# Reading a Predicted Interface on a DUF1349 Domain

## The starting pose

What is the target? It is a DUF1349 domain-containing protein from Pseudomonadota, possibly one domain of a longer chain.

Target sequence: MPTEFDLSSLTINGGANGSAQISDSRIELSAGPDTDWFHHPAEEFRKANVISVARTIEIPAFSVIARVSVGFKSSYDAGAIFLKCDDENWAKIAFELSGAGKPTIVSVVTRGISDDSDGPVWLGESVWLRLSCDGETIAFHFSEDGKFWNFQRWFSLPGLAKRPLTIGFGAQSPTGDGCVASFEGIELRPGQITNLRDGS

What is the binder? It is a minibinder of 76 residues, and the changes below are made to it one round at a time.

Starting design: GILSSDPDADLTPEDRATLTPEELARRRKAKRQILAIFKKMPSNKQYKFYDAARAAKGQGKSYEQILEIAKAIAAQ

Backbone model:
Amino acid sequence: MPTEFDLSSLTINGGANGSAQISDSRIELSAGPDTDWFHHPAEEFRKANVISVARTIEIPAFSVIARVSVGFKSSYDAGAIFLKCDDENWAKIAFELSGAGKPTIVSVVTRGISDDSDGPVWLGESVWLRLSCDGETIAFHFSEDGKFWNFQRWFSLPGLAKRPLTIGFGAQSPTGDGCVASFEGIELRPGQITNLRDGS
Amino acid sequence: GILSSDPDADLTPEDRATLTPEELARRRKAKRQILAIFKKMPSNKQYKFYDAARAAKGQGKSYEQILEIAKAIAAQ
Repeated sequence: MPTEFDLSSLTINGGANGSAQISDSRIELSAGPDTDWFHHPAEEFRKANVISVARTIEIPAFSVIARVSVGFKSSYDAGAIFLKCDDENWAKIAFELSGAGKPTIVSVVTRGISDDSDGPVWLGESVWLRLSCDGETIAFHFSEDGKFWNFQRWFSLPGLAKRPLTIGFGAQSPTGDGCVASFEGIELRPGQITNLRDGS
Repeated sequence: GILSSDPDADLTPEDRATLTPEELARRRKAKRQILAIFKKMPSNKQYKFYDAARAAKGQGKSYEQILEIAKAIAAQ
């Protein structure tokens, strides 16, 4: 059963560096300039100053789904769905303007340091993104239509078995003057995905 | 690395043995100055500097030469 995500439970974070507008079924995040969320893999260089909206989640298995669009203006402008175990252990899947100037589905997995991965270039104005947790692992998917889900990544994080976890949506403009990320069709589905690789 | 608070973090024992005390002191001073300049940069300059510094280090440039890159980017 598809379920609507109760948007009234979301808490705004990072409001000094952006703003959030939450309506009945839509989230708009306006990222301020110089905002990013990453832990450099080799240097003492970290950013965690993004505008985000988030809630805690207590159930062991779930999926967070949204159709994401971003008013891209500068490299690395992005809108993302994320899961956070703590400040050192988190992951995000994003619709992002790459350094090559192409809208791209990007994921970051952080266990102290960030492991960045570019997925496919995506030329549509929006993309469905899905972050799923089965209690022990996390999977990322993307979709053109919200019905057939392309597998992107499968991994785990230290602390993933603990509750509560934090889930949410974020936006960034690391090299630019800001951008707007929009999230629509937002769902929180309880339960695990049975087969991560068959489109379901 | 380039942005480590320990100025010797990327200096192998073999490379350290090739430096005079004066050379080592200049290297440490340059690295401390790089970090101070970097911390004051806005994010877009920080990313630009790191890309340039990583390339320069790969070409064998000294931290004194990389410091000049930091100064130039900060002044833009």

How does it sit? The binder's N-terminal loop lies along the target's loop at Glu43, Glu44 and Phe45. The backbones of binder Ile2 and Leu3 hydrogen-bond to Glu43, and Ser5 bonds to Glu44. Helix 3 of the binder covers target strand residues Asp34, Asp36, Phe38 and Lys47, and reaches the loop from Pro174 to Asp177. Its Tyr47 sits in the middle, while Phe38, from helix 2, rests on target Phe45.

How is any of this known? Poses and outcomes alike come from computer modelling; nothing here has been measured in a laboratory. Each round is compared with the running best, which is at first the starting design.

## The N-terminal loop and helix 3

Round 1: what happens if L3H and N44H are made together? Binder Leu3 bonds to Glu43 through its backbone and rests on Glu43 and Phe45. Asn44, on helix 3, touches only Thr175.

Prediction: the pair is expected to be damaging, and the running best stays. The model gives no trustworthy placement for either histidine, so the contacts cannot explain the result or divide the blame.

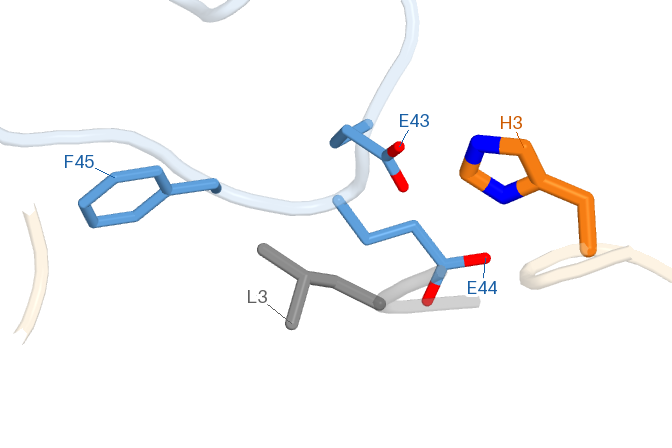
Close-up of L3H, with the old side chain in gray, the new one in orange and target residues Glu43, Glu44 and Phe45 in blue, the variant laid onto the earlier design's pose. Dashes in these pictures mark polar contacts in a single prediction; only those that persist from model to model count as bonds in the text.

Round 2: what does L3F do on its own? The leucine it replaces is the same one, lying against target Glu43 and Phe45.

Prediction: this mutation too is modelled as damaging, and the running best is unchanged. No reliable contacts can be read for Phe3. Possibly the larger aromatic side chain is too bulky for the space leucine fills.

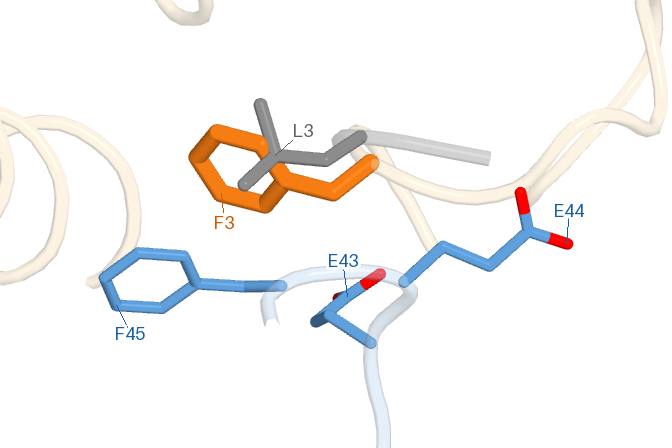
Close-up of L3F beside target residues Glu43, Glu44 and Phe45.

Round 3: can Gln46 become lysine, Q46K? On helix 3, Gln46 rests on target Phe45 and hydrogen-bonds to target Lys47.

Prediction: damaging, so Gln46 remains in the running best. The new side chain has no dependable pose, but a likely reason is charge: a binder lysine here would bring a second positive group towards Lys47.

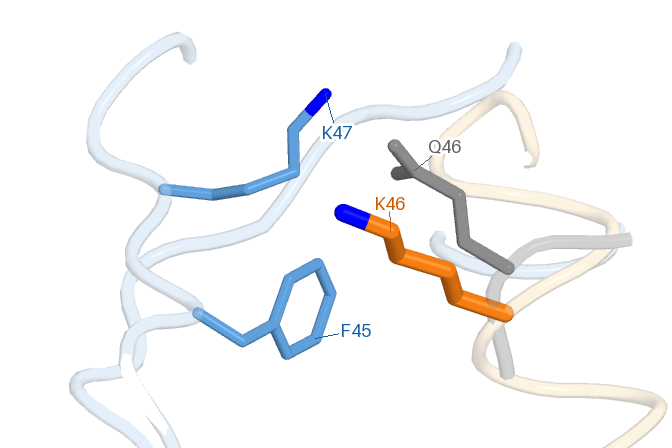
Close-up of Q46K beside target residues Phe45 and Lys47.

Round 4: what does S43T change? The side chain of binder Ser43 hydrogen-bonds to the backbone of Asp34 and to Lys47, at the start of helix 3.

Prediction: the mutation is expected to be advantageous, and Thr43 enters the running best. Both side-chain bonds persist, the binder's own backbone now also bonds to Asp34, and contact spreads to Lys47 and Pro174. Threonine keeps the hydroxyl and adds a methyl group, which probably accounts for some of the extra contact. Tyr47 loses its touch on Phe38.

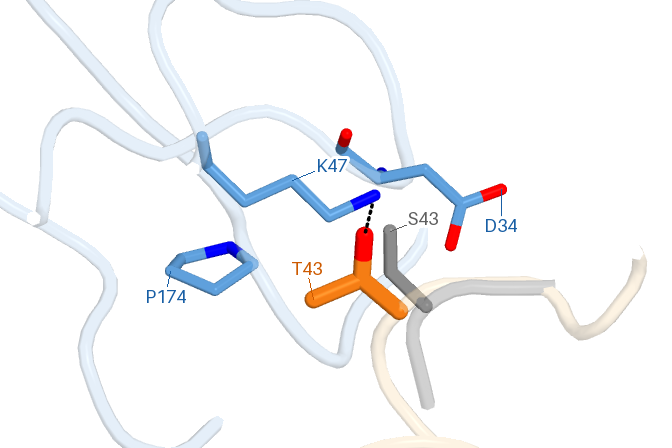
Close-up of S43T beside target residues Asp34, Lys47 and Pro174.

Round 5: what if S4T, S5T and Y47V arrive together? Ser4 only grazes Glu43 and Glu44, whereas Ser5 hydrogen-bonds to Glu44 through both backbone and side chain. Tyr47 bonds to Asp36 and lies on Phe45, Pro174 and Thr175.

Prediction: strongly damaging, and the running best holds. No placement can be trusted for the three new residues. Valine has neither tyrosine's ring nor its hydroxyl, a plausible cause, though the serine changes cannot be excluded.

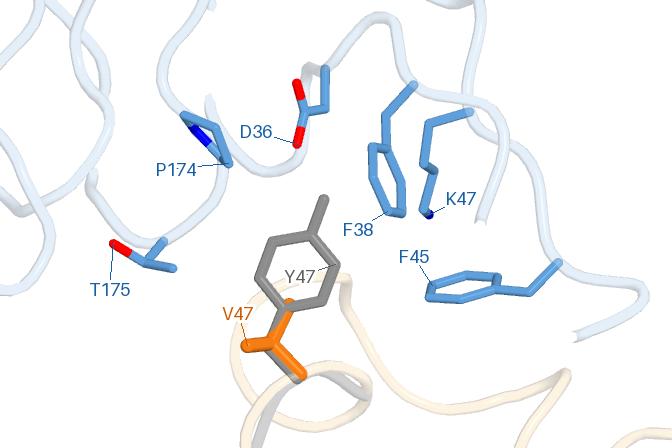
Close-up of Y47V, laid onto the earlier design's pose, beside target residues including Asp36, Phe45, Pro174 and Thr175.

Round 6: does a larger aliphatic side chain serve at position 47, as in Y47L, made with I2F and S4A? Tyr47 has the contacts just described, Ile2 bonds to Glu43 through its backbone, and Ser4 adds little.

Prediction: this trio is also modelled as strongly damaging, leaving the running best alone. Again the pose is unreliable. Leucine restores bulk but not the ring or the hydrogen bond, so the loss may lie there; the other two mutations remain possible contributors.

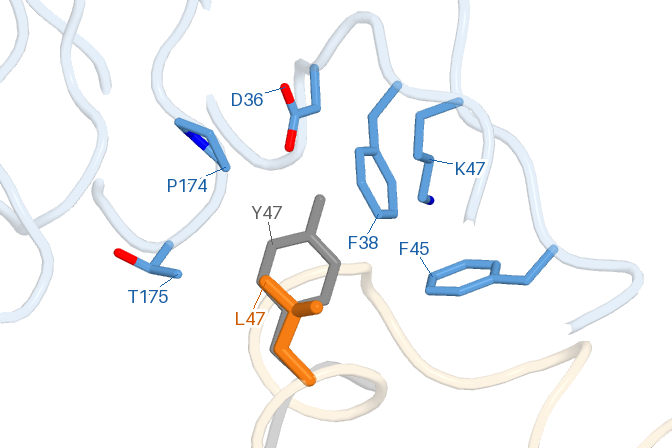
Close-up of Y47L, laid onto the earlier design's pose, beside target residues including Asp36, Phe45, Pro174 and Thr175.

## Helix 3 beside the target's acidic residues

Round 7: what does N44R do? Binder Asn44 still touches only Thr175, with target Asp34 and Asp177 nearby.

Prediction: the mutation is expected to be strongly advantageous, and Arg44 joins the running best. It forms salt bridges with Asp34 and Asp177, and its side chain also bonds to the backbone of Gly176. Opposite charges are the likely reason. Tyr47 gives up its contacts with Pro174 and Thr175, evidently a modest price.

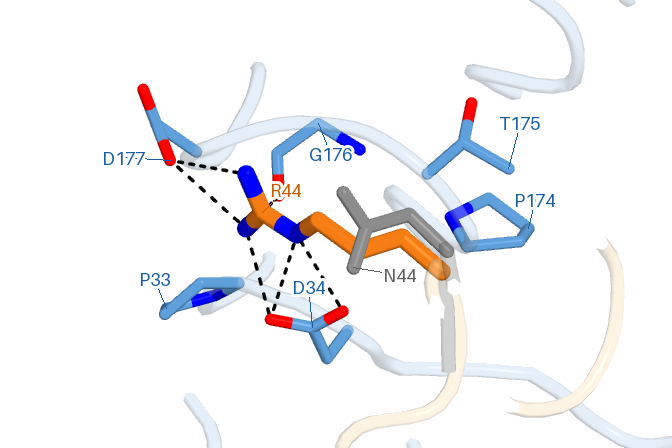
Close-up of N44R beside target residues including Asp34, Gly176 and Asp177.

Round 8: are S4L and Y50F acceptable together? Ser4 merely grazes the two glutamates. Tyr50, further along helix 3, rests on His40 and Glu43 and hydrogen-bonds to Glu43.

Prediction: the pair is tolerated, with almost no net change, and the running best is kept as it was. Phe50 loses the bond to Glu43 but gains contact with Phe45, while Leu4 now lies on both glutamates. Gains and losses may simply cancel, as Gln46 also drops its bond to Lys47.

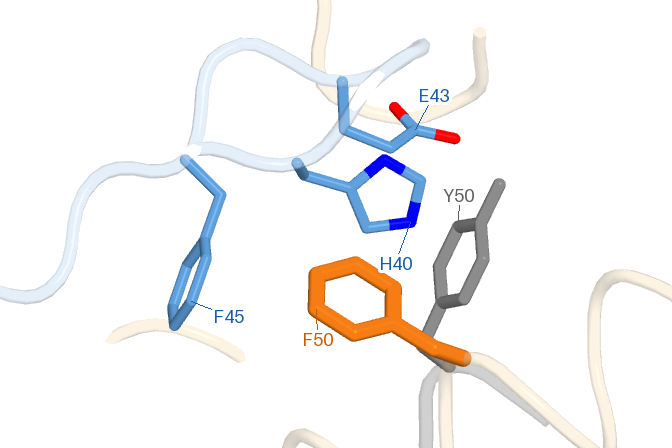
Close-up of Y50F beside target residues His40, Glu43 and Phe45.

Round 9: what follows from L3H, S5L and Y50Q? Leu3 lies on Glu43 and Phe45, Ser5 bonds twice to Glu44, and Tyr50 holds His40 and Glu43.

Prediction: strongly damaging; the running best does not move. His3 loses Phe45, Leu5 keeps only its backbone bond to Glu44, and Gln50 touches Phe45 alone. Swapping a polar side chain for a greasy one beside Glu44, and greasy ones for polar ones elsewhere, probably hurts, but the round cannot rank the three.

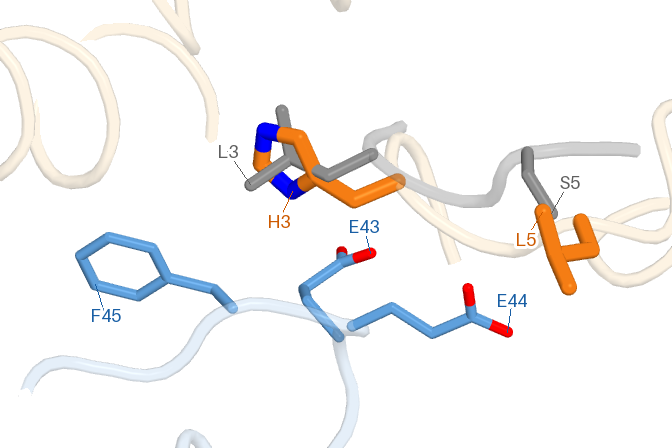
Close-up of L3H and S5L beside target residues Glu43, Glu44 and Phe45.

Round 10: what about L3N with P42V? Leu3 has the same contacts as before, and Pro42, in the loop before helix 3, just reaches Asp34.

Prediction: the combination is modelled as strongly damaging, so neither mutation is carried forward. Asn3 keeps its backbone bond to Glu43 but leaves Phe45, Val42 gains contact with Asp34, and Tyr50 loses its bond to Glu43. These shifts look too small to explain so large a drop.

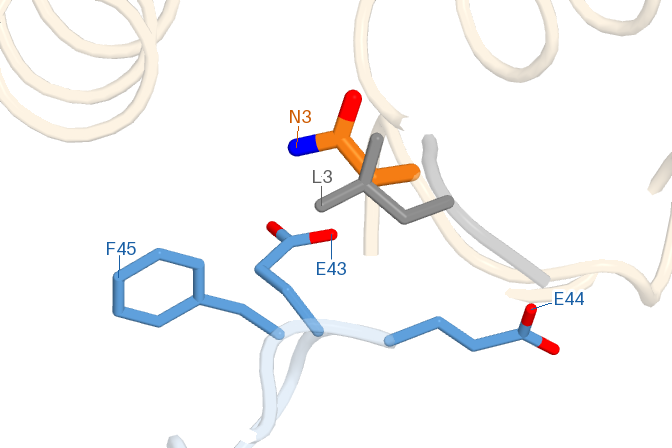
Close-up of L3N beside target residues Glu43, Glu44 and Phe45.

Round 11: how does T43N fare alone? Thr43 bonds to Asp34 through backbone and side chain, bonds to Lys47, and touches Pro174.

Prediction: damaging, and Thr43 stays in the running best. The side chain of Asn43 now bonds to the backbone of Pro174, but its bonds to Lys47 and to the backbone of Asp34 are gone. That lost bonding is the likeliest reason.

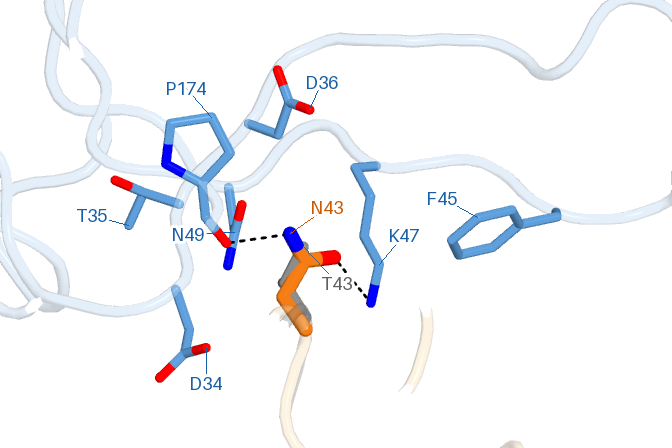
Close-up of T43N beside target residues including Asp34, Lys47 and Pro174.

Round 12: what if T43N returns alongside S5R and Y47W? Thr43 has the contacts just listed, Ser5 bonds to Glu44, and Tyr47 bonds to Asp36 and rests on Phe45.

Prediction: the trio is expected to be advantageous, and all three mutations enter the running best. Arg5 forms a salt bridge with Glu44. Trp47 keeps the bond to Asp36 and spreads over Phe38, His40 and Phe45. Asn43 now bonds to Asp36 and Lys47 as well as to the Pro174 backbone. Since T43N alone is unfavorable, its partners presumably supply or unlock the gain, but which one matters more is unresolved.

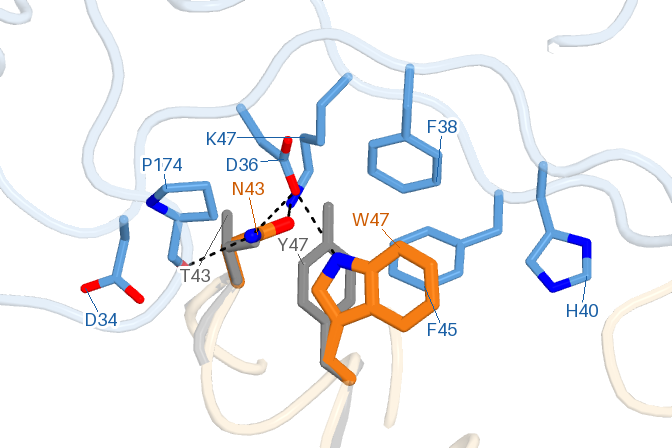
Close-up of T43N and Y47W beside target residues including Asp34, Asp36, Phe38, Phe45 and Lys47.

## Helix 2, the loop tip and helix 3

Round 13: what do G1A, F38I and W47F do together? Gly1 hardly meets the target, Phe38 on helix 2 rests on target Phe45, and Trp47 bonds to Asp36 while covering Phe38, His40 and Phe45 of the target.

Prediction: strongly damaging, with the running best retained. No pose is dependable. Phe47 keeps an aromatic ring but cannot make a side-chain hydrogen bond to Asp36, which may be part of the trouble; losing the ring at binder position 38 may be another.

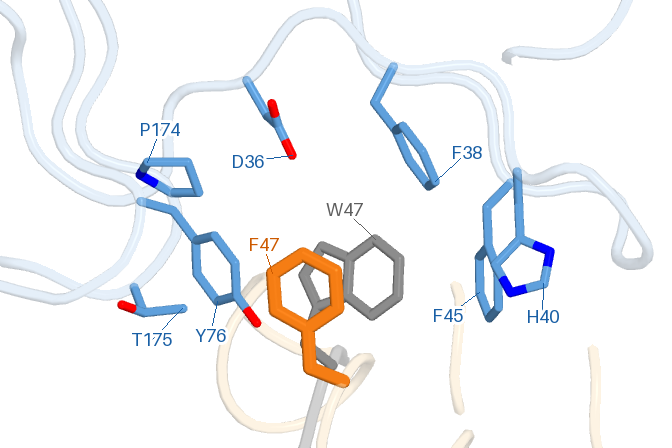
Close-up of W47F beside target residues including Asp36, Phe38, His40 and Phe45.

Round 14: can S4L, P42I and R44Y be combined? Ser4 and Pro42 make only slight contact, but Arg44 has its salt bridges to Asp34 and Asp177.

Prediction: the three together are modelled as strongly damaging, and the running best is untouched. The pose cannot be relied on. Tyrosine carries no positive charge to answer the two aspartates, a probable factor, though the mutations are not separated.

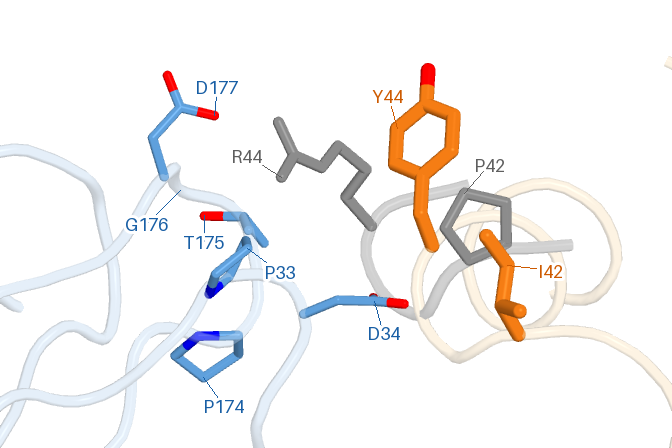
Close-up of R44Y and P42I beside target residues including Asp34, Gly176 and Asp177.

Round 15: what do G1R and L3I bring? Gly1 hardly meets Ala42 and Glu43, while Leu3 bonds to Glu43 and rests on Glu43 and Phe45.

Prediction: advantageous as a pair, and both join the running best. Arg1 makes a salt bridge with Glu44, and its side chain bonds to the backbone of Ala42. Ile3 loses contact with Phe45 but gains a backbone bond with Glu44. Arginine's charge beside a glutamate is a plausible help; the share due to isoleucine is unknown.

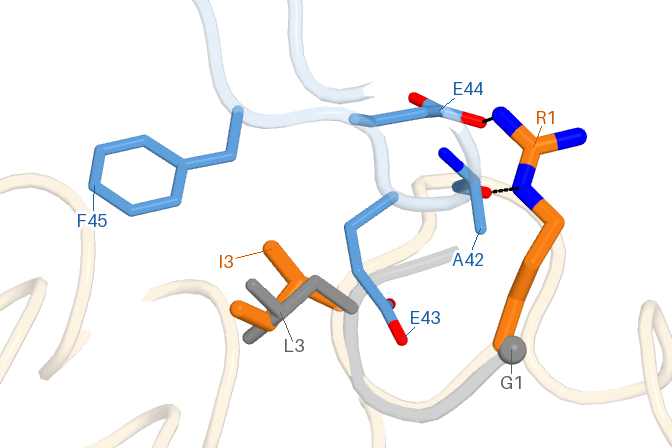
Close-up of G1R and L3I beside target residues Ala42, Glu43, Glu44 and Phe45.

Round 16: what if both loop arginines go, through R1W and R5Q? Each forms a salt bridge with Glu44, and Arg1 also reaches the Ala42 backbone.

Prediction: strongly damaging, so both arginines stay. Trp1 and Gln5 keep only backbone bonds, to Glu43 and Glu44 respectively, and Ile3 loses its own backbone bonds. Removing two positive charges next to Glu44 is the likely cause.

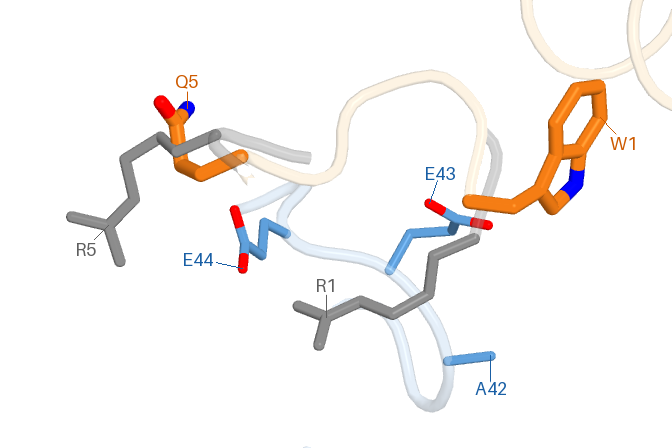
Close-up of R1W and R5Q beside target residues Ala42, Glu43 and Glu44.

Round 17: does S4T matter? Ser4 now hydrogen-bonds to Glu44.

Prediction: tolerated, with the outcome about level, and the running best keeps Ser4. Thr4 holds the bond and lies closer against Glu44, while Pro42 loses its contact with Asp34. Both side chains carry a hydroxyl, which may be why so little changes.

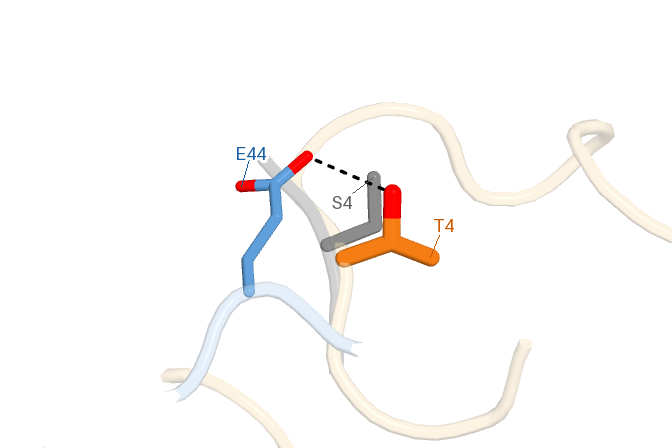
Close-up of S4T beside target residue Glu44.

Round 18: what comes of S4N with Y50M? Ser4 bonds to Glu44, and Tyr50 rests on His40 and Glu43, no longer bonded to either.

Prediction: the pair is expected to be advantageous, and it becomes the running best. Met50 keeps both contacts and adds Phe45, a greasy neighbor that probably suits it. Asn4 rests on Glu44 without the earlier bond, so its own contribution is unclear.

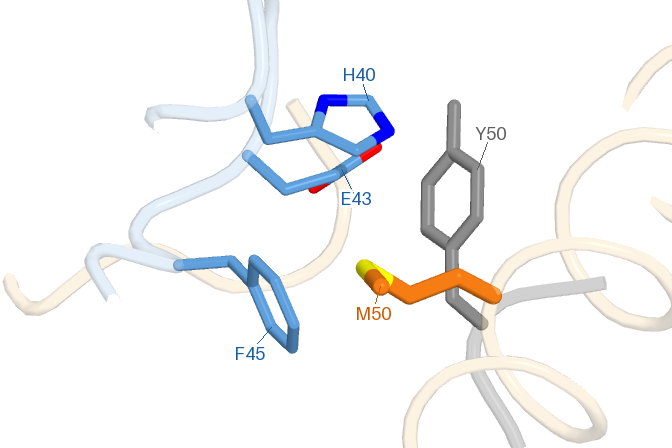
Close-up of Y50M beside target residues His40, Glu43 and Phe45.

## The finished interface

Which design ends on top? It is the one from round 18, predicted to be far better than the starting design, with a confidently modelled interface.

Final design: RIINRDPDADLTPEDRATLTPEELARRRKAKRQILAIFKKMPNRKQWKFMDAARAAKGQGKSYEQILEIAKAIAAQ

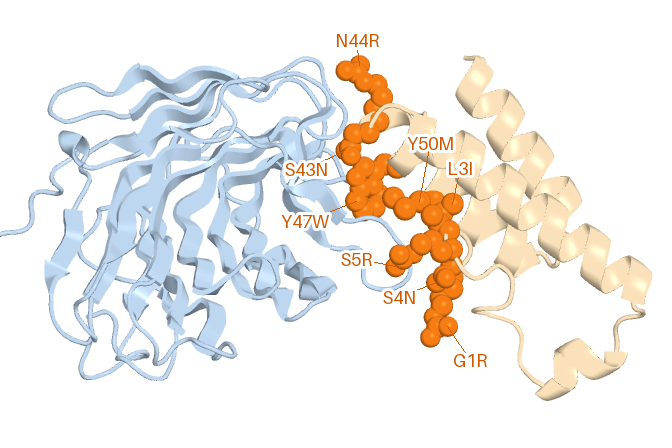
The whole final complex, with the target in pale blue, the binder in pale orange and the side chains that differ from the start shown as orange spheres.

## What this target wants from a binder

Which positions carry the interface? The predictions favor helix 3 first. Position 44 wants arginine, set between Asp34 and Asp177; this is the clearest lesson, because N44R is tested alone. Position 47 wants a broad aromatic side chain that can also hydrogen-bond to Asp36. Tyrosine and tryptophan fit that description, while valine, leucine and phenylalanine appear only in failing combinations. Position 46 favors neutral glutamine over lysine beside the target's Lys47.

What depends on context? At position 43, threonine beats serine, and asparagine does worse alone yet belongs to the final design beside Trp47 and Arg5. Position 50 seems to favor a greasy side chain near Phe45: methionine arrives in a winning pair, phenylalanine in a neutral one and glutamine in a losing one.

What does the loop need? Positive charge near Glu44 is favored, with arginine at position 5 and perhaps at position 1, though neither is tested alone. Position 3 suits a medium-sized aliphatic side chain; phenylalanine fails alone, and histidine and asparagine fail in company. Position 4 is forgiving.

What is best avoided? The predictions speak against adding positive charge beside Lys47, giving up the arginines that face acidic residues, and trimming the aromatic side chain at position 47. Replacing Pro42 or the binder's Phe38 also looks risky, but those mutations are only ever seen in mixed rounds.